# Reviewing a minibinder against a Geobacter 4Fe-4S protein

A loop phenylalanine amid arginines marks this site on a 4Fe-4S dicluster domain-containing protein from Geobacter. The binder is a helical 90-residue miniprotein. All structures and binding effects here are computed, not measured.

Target sequence: MPKGVLTLPNEGERTAIGRARLIRDRCLVREGCSICIERCPEGALTLIFGRTIRVSKRRCTGCGGCRHACPAKPKAMSIEPLNGRP

Starting binder: SKEEKESLIKSAESLVSRMFDQLEDNIDLMKEYPAEEAEEFEKKGKKIIKKVFKFGSEFVKDDDDSPESMKKFKKTMKKFAKQWKKLINP

Binder helix 1 runs along target residues 46–58, and helix 2 meets target L47, I48, F49 and R51. Each step mutates the incumbent, the best design so far. Residues belong to the binder unless labelled as the target's.

## Step 1: E6P + V16F + F53S + G56M

In silico, these mutations should lower affinity sharply. No reliable pose emerges, so explanations are inferences from the old contacts. Proline removes E6's salt bridges to target R30 and R51, serine strips F53's ring from target L47 and I48, and larger residues at 16 and 56 may crowd target F49.

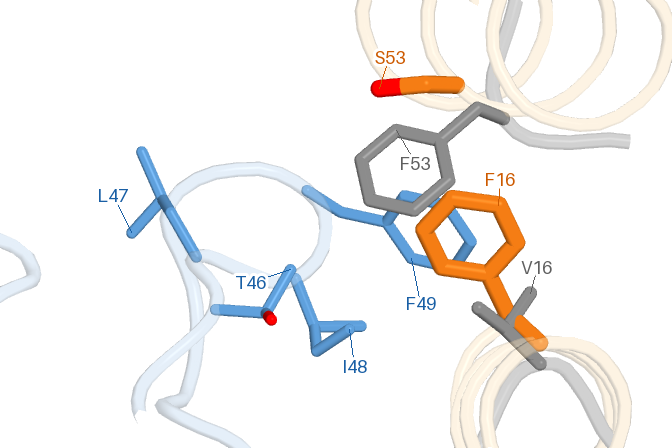
V16F and F53S beside target T46, L47, I48 and F49, with old side chains gray, new ones orange and target residues blue. Each close-up shows one of several predicted models, with close polar atoms joined by dashes; the text counts only contacts that most of the models share.

## Step 2: F20E + E24D + D28M

With this set, predicted binding comes out weaker than the incumbent's. E20 trades packing on target T46 for a salt bridge to target R54, while D24 picks up the bridge to target R58 that M28 cannot make. Elsewhere, V16 loses target F49 and F53 loses target L47, which may contribute.

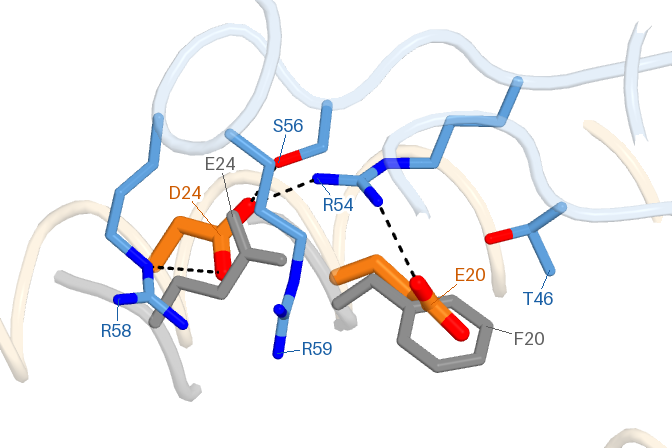
E24D and F20E with target T46, R54, S56, R58 and R59.

## Step 3: K10Q + F20R + F53Y

Introduced into this binder, these mutations are predicted to impair binding. Q10, like the lysine, only grazes target R51. R20 keeps the phenylalanine's packing but puts positive charge against target R54, a plausible cost. The pose shifts, with Y53 holding target I48 but not L47, and V16 leaving target F49.

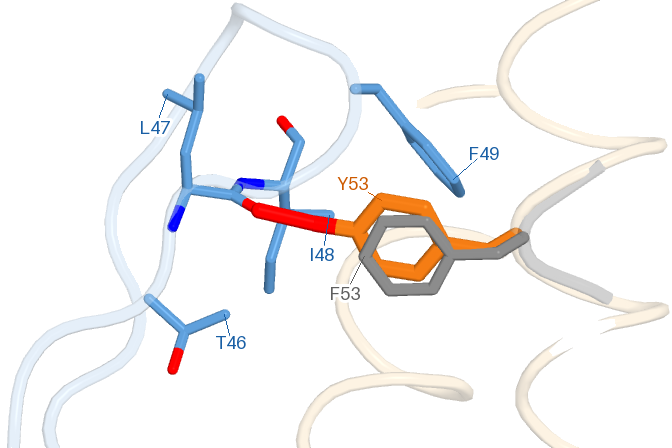
F53Y near target T46, L47, I48 and F49, with the old binder overlaid on the new pose.

## Step 4: E6Y + I9V + D28I + S57P

In silico, this combination should lower affinity. Y6 and V9 rest on target R51 and I28 on target R58, but the salt bridges from positions 6 and 28 are gone. E24 and D25 form new ones, so the likelier costs are the missing acid at 6 or a proline straining helix 2.

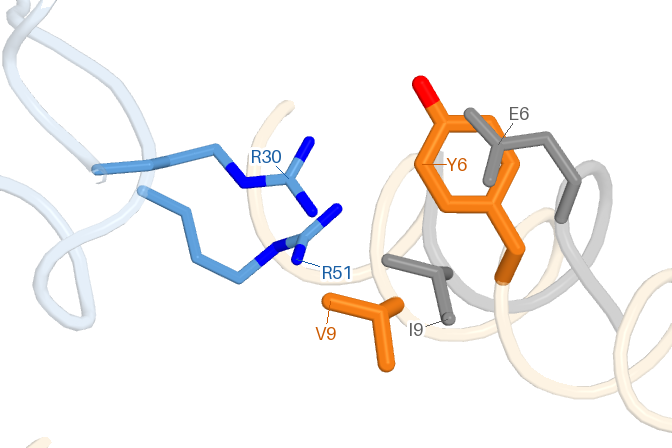
E6Y and I9V with target R30 and R51.

## Step 5: E13T + S17W + F20Y + D21Y

Here modelled binding comes out far weaker, with no dependable pose. In the incumbent, E13 pairs with target R24 and R51 while lying against target I48, F49, R51 and T52. Threonine has neither its charge nor its reach. Y21 also forfeits a bridge to target R54, around which three new aromatics may jostle.

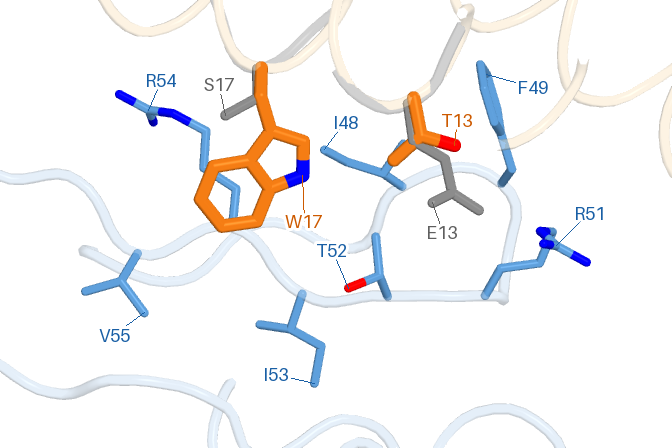
E13T and S17W overlaid on the earlier pose, with target I48, F49, R51, T52, I53, R54 and V55.

## Step 6: E13D + E24R + G56A

These mutations are predicted to impair binding severely. The pose is too uncertain to read. Aspartate shortens the acid at 13, and alanine adds a methyl near target F49. Position 24 goes from pairing with target R54 to carrying the same charge, which probably repels.

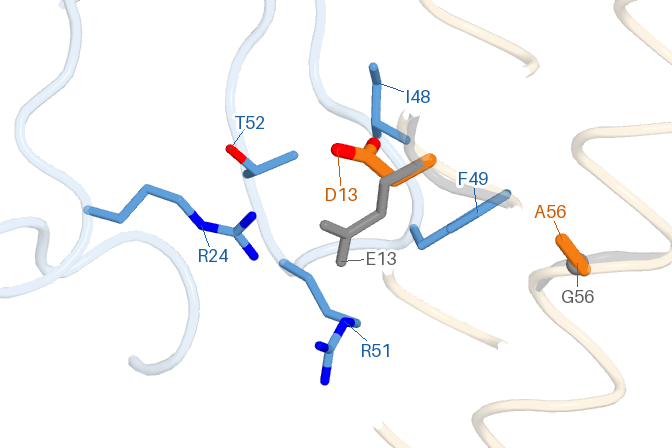
E13D and G56A overlaid on the earlier pose, with target R24, I48, F49, R51 and T52.

## Step 7: I9L + S17I + F20E

In silico, this trio should raise affinity, and it becomes the incumbent. L9 keeps the packing on target R51. Where serine hardly reached, I17 packs against target I48 and R54, and E20 adds a salt bridge to that arginine. F20E also appears in the weaker step 2, so any benefit seems to depend on its companions. F53 now lies on target I48 and F49, while K31 comes close to the like-charged target R58.

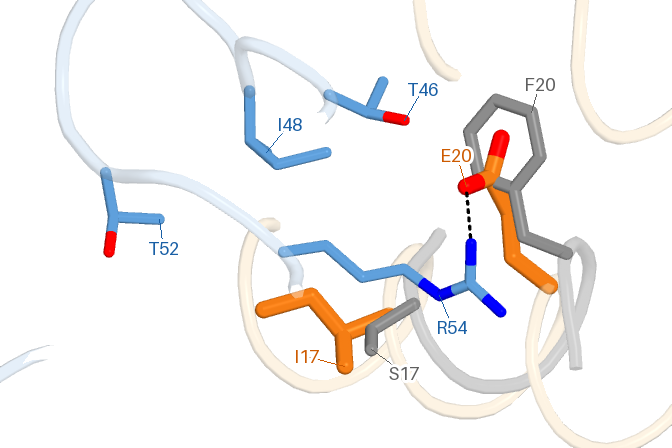
F20E and S17I with target T46, I48, T52 and R54.

## Step 8: I17E + E20D + S57L

With these mutations, predicted binding comes out far weaker than the new incumbent's. Yet E17 gains a bridge to target R24, D20 keeps its bridge to target R54, and L57 reaches target F49. Possibly a charge sits poorly against the nonpolar target I48, or leucine displaces F53, which moves from target F49 toward T46.

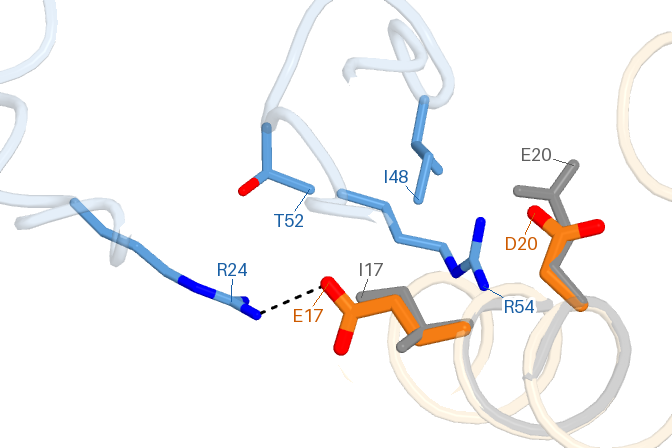
I17E and E20D near target R24, I48, T52 and R54, with the old binder overlaid on the new pose.

## Step 9: E6R + A12W + F53V + S57F

In this binder, the set is expected to impair binding greatly, and no credible pose remains. R6 brings positive charge to where glutamate paired with target R30 and R51. Around target F49, small residues at 12 and 57 become bulky while F53 shrinks, probably spoiling the fit.

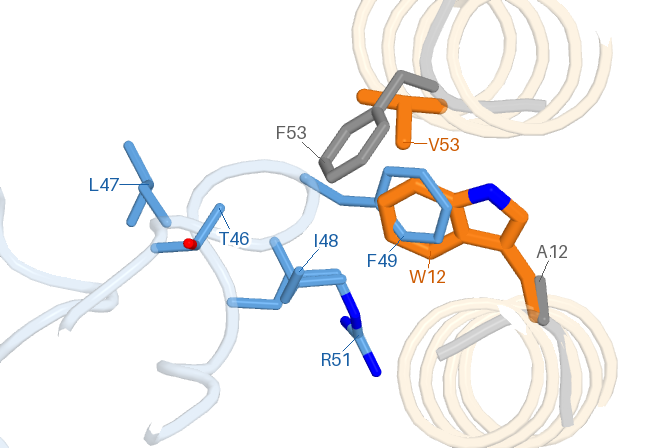
F53V and A12W overlaid on the earlier pose, with target T46, L47, I48, F49 and R51.

## Step 10: E6D + E13Y + V60Y

In silico, these mutations should lower affinity steeply. Without a trustworthy pose, the cause is uncertain. Y13 removes the charge that pairs with target R24 and R51, D6 shortens another acid, and Y60 adds bulk where valine only brushes target F49 and R51.

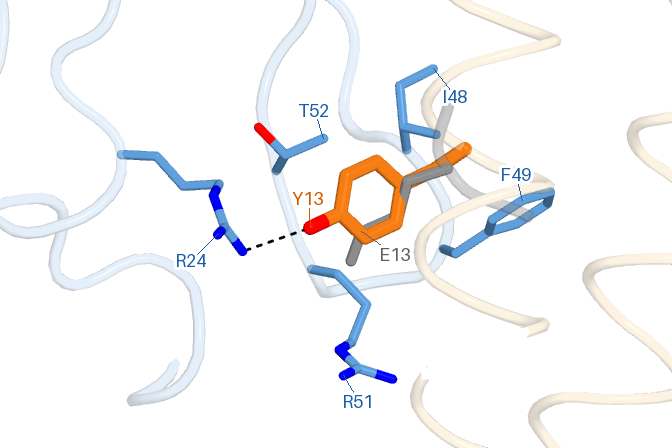
E13Y with target R24, I48, F49, R51 and T52.

## Step 11: E24D + K31D + F53S + V60I

With this set, computed binding comes out much weaker. D24 preserves the glutamate's contacts, D31 removes the like charge near target R58 without gaining a partner, and I60 reaches target F49. The clearest loss is at 53, where serine abandons target I48 and scarcely meets F49.

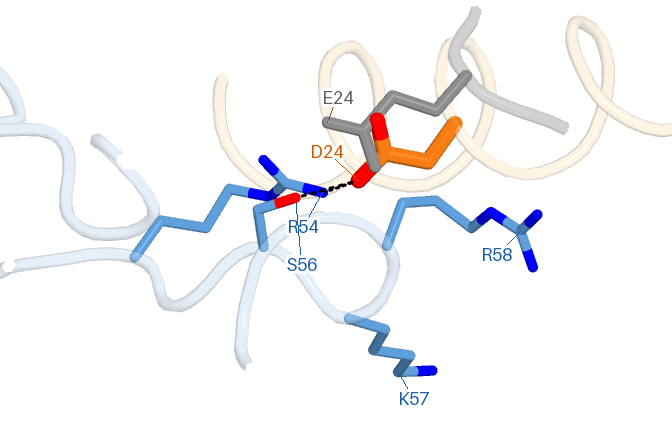
E24D with target R54, S56, K57 and R58.

## Step 12: K10Y + I27L + D28M + S69T

Introduced together, these mutations are predicted to improve binding, and all carry forward into the new incumbent. Y10 packs on target R24, replacing a lysine that sat loosely near two target arginines. An aromatic ring plausibly suits that positive patch better. M28 exchanges a salt bridge for packing on target R58, which now pairs with D25. E24 gains target R59, and K31's like-charge contact disappears. L27 and T69 make no stable target contact.

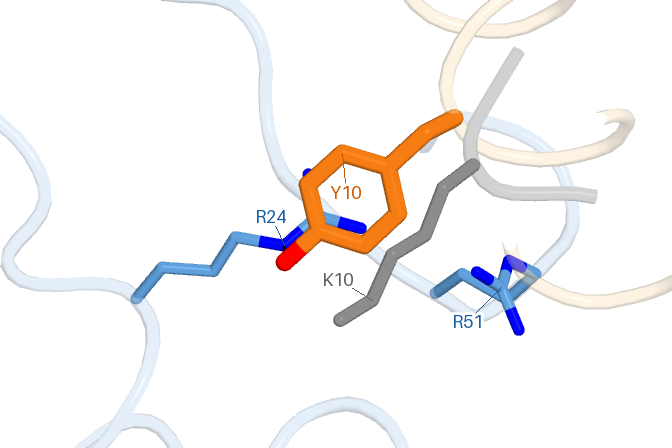
K10Y with target R24 and R51.

## Step 13: L23H + E24D + F53M

In silico, this combination should lower affinity. D24 keeps the bridge to target R54 and the hydrogen bond to target S56, but gives up target R59 and packs on R58. M53 still covers target I48 and F49, perhaps less snugly than a ring. Position 23 stays off the target, so any effect of histidine is probably indirect.

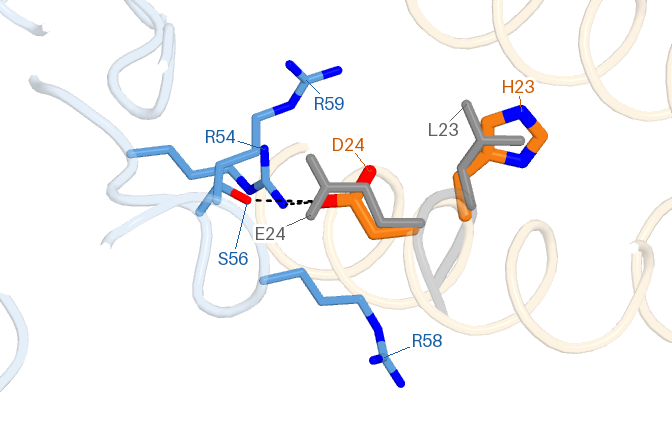
E24D and L23H with target R54, S56, R58 and R59.

## Step 14: A12V + G56I + S57W + V60M

With these larger side chains, predicted binding comes out far weaker. I56, W57 and M60 all press on target F49, but V12 loses it, and E13, V16 and I17 all lose target I48. The added bulk seems to lever helix 1 away from its seat.

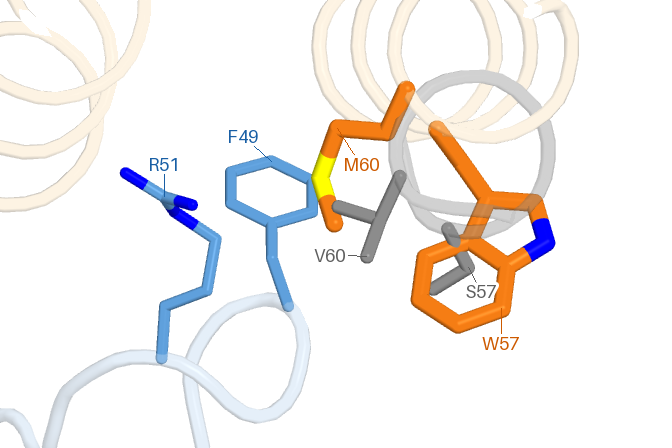
V60M and S57W with target F49 and R51.

## Step 15: E13D + V16A + E20A + D21G

Placed in the incumbent, these mutations are predicted to impair binding heavily. D13 retains its salt bridges but no longer packs on target I48 or F49, suggesting that glutamate's length matters alongside its charge. A16 keeps its contacts, while A20 and G21 surrender their bridges to target R54.

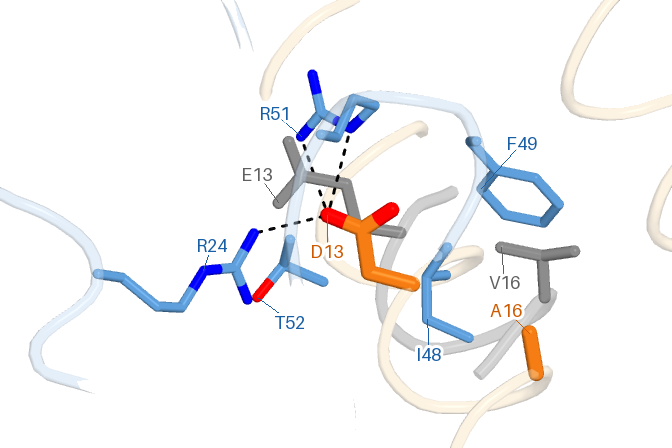
E13D and V16A with target R24, I48, F49, R51 and T52.

## Step 16: V16G + F53M + S57N

In silico, this set should lower affinity. M53 holds target I48 and F49, and N57 gains the latter. G16 loses valine's packing on both, probably leaving a gap and loosening helix 1.

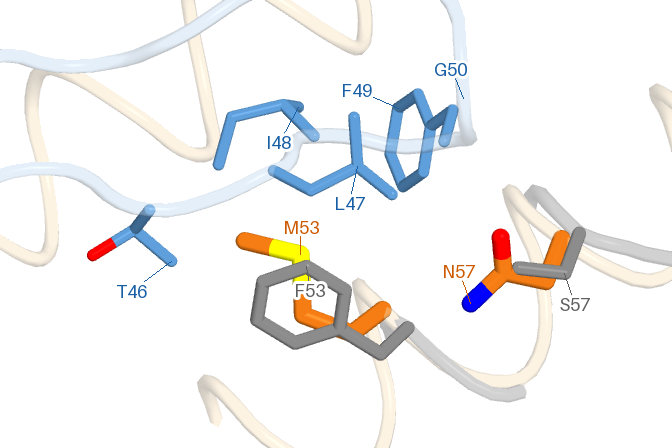
F53M and S57N with target T46, L47, I48, F49 and G50.

## The resulting design

The best design comes from step 12 and carries I9L + K10Y + S17I + F20E + I27L + D28M + S69T. It is predicted to bind far better than the start, with a confidently modelled interface.

Final binder: SKEEKESLLYSAESLVIRMEDQLEDNLMLMKEYPAEEAEEFEKKGKKIIKKVFKFGSEFVKDDDDSPETMKKFKKTMKKFAKQWKKLINP

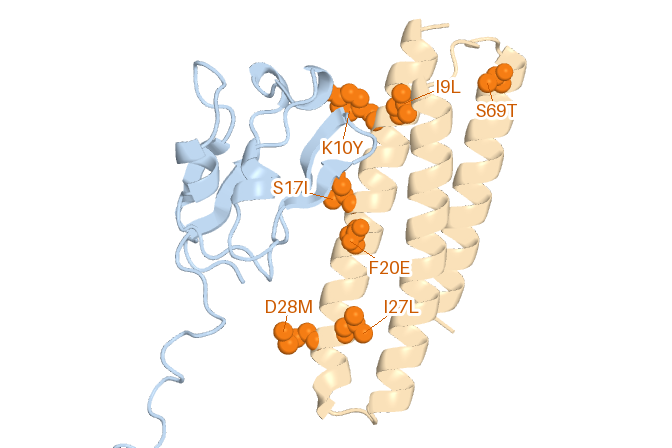
The whole final complex, with the target pale blue, the binder pale orange and side chains that differ from the start as orange spheres.

## What this target wants

No mutation is tested alone, so these preferences are inferred from combinations.

The predictions favor acids along helix 1 facing the target's arginines: E6 for R30 and R51, E13 for R24 and R51, E20, D21 and E24 for R54, and D25 for R58. E13 both pairs and packs, and every variant replacing it fares far worse. Sets that shorten E6, E13, E20 or E24 to aspartate also fall behind.

They also favor fitted nonpolar packing: A12, V16, I17 and F53 around target I48 and F49, with L9, Y10 and M28 against target R51, R24 and R58, respectively.

The modelled results argue against positive charge at 6, 20 or 24, against replacing F53, and against enlarging A12, G56, S57 or V60. Extra contact with target F49 does not appear to repay disturbing the packing already there.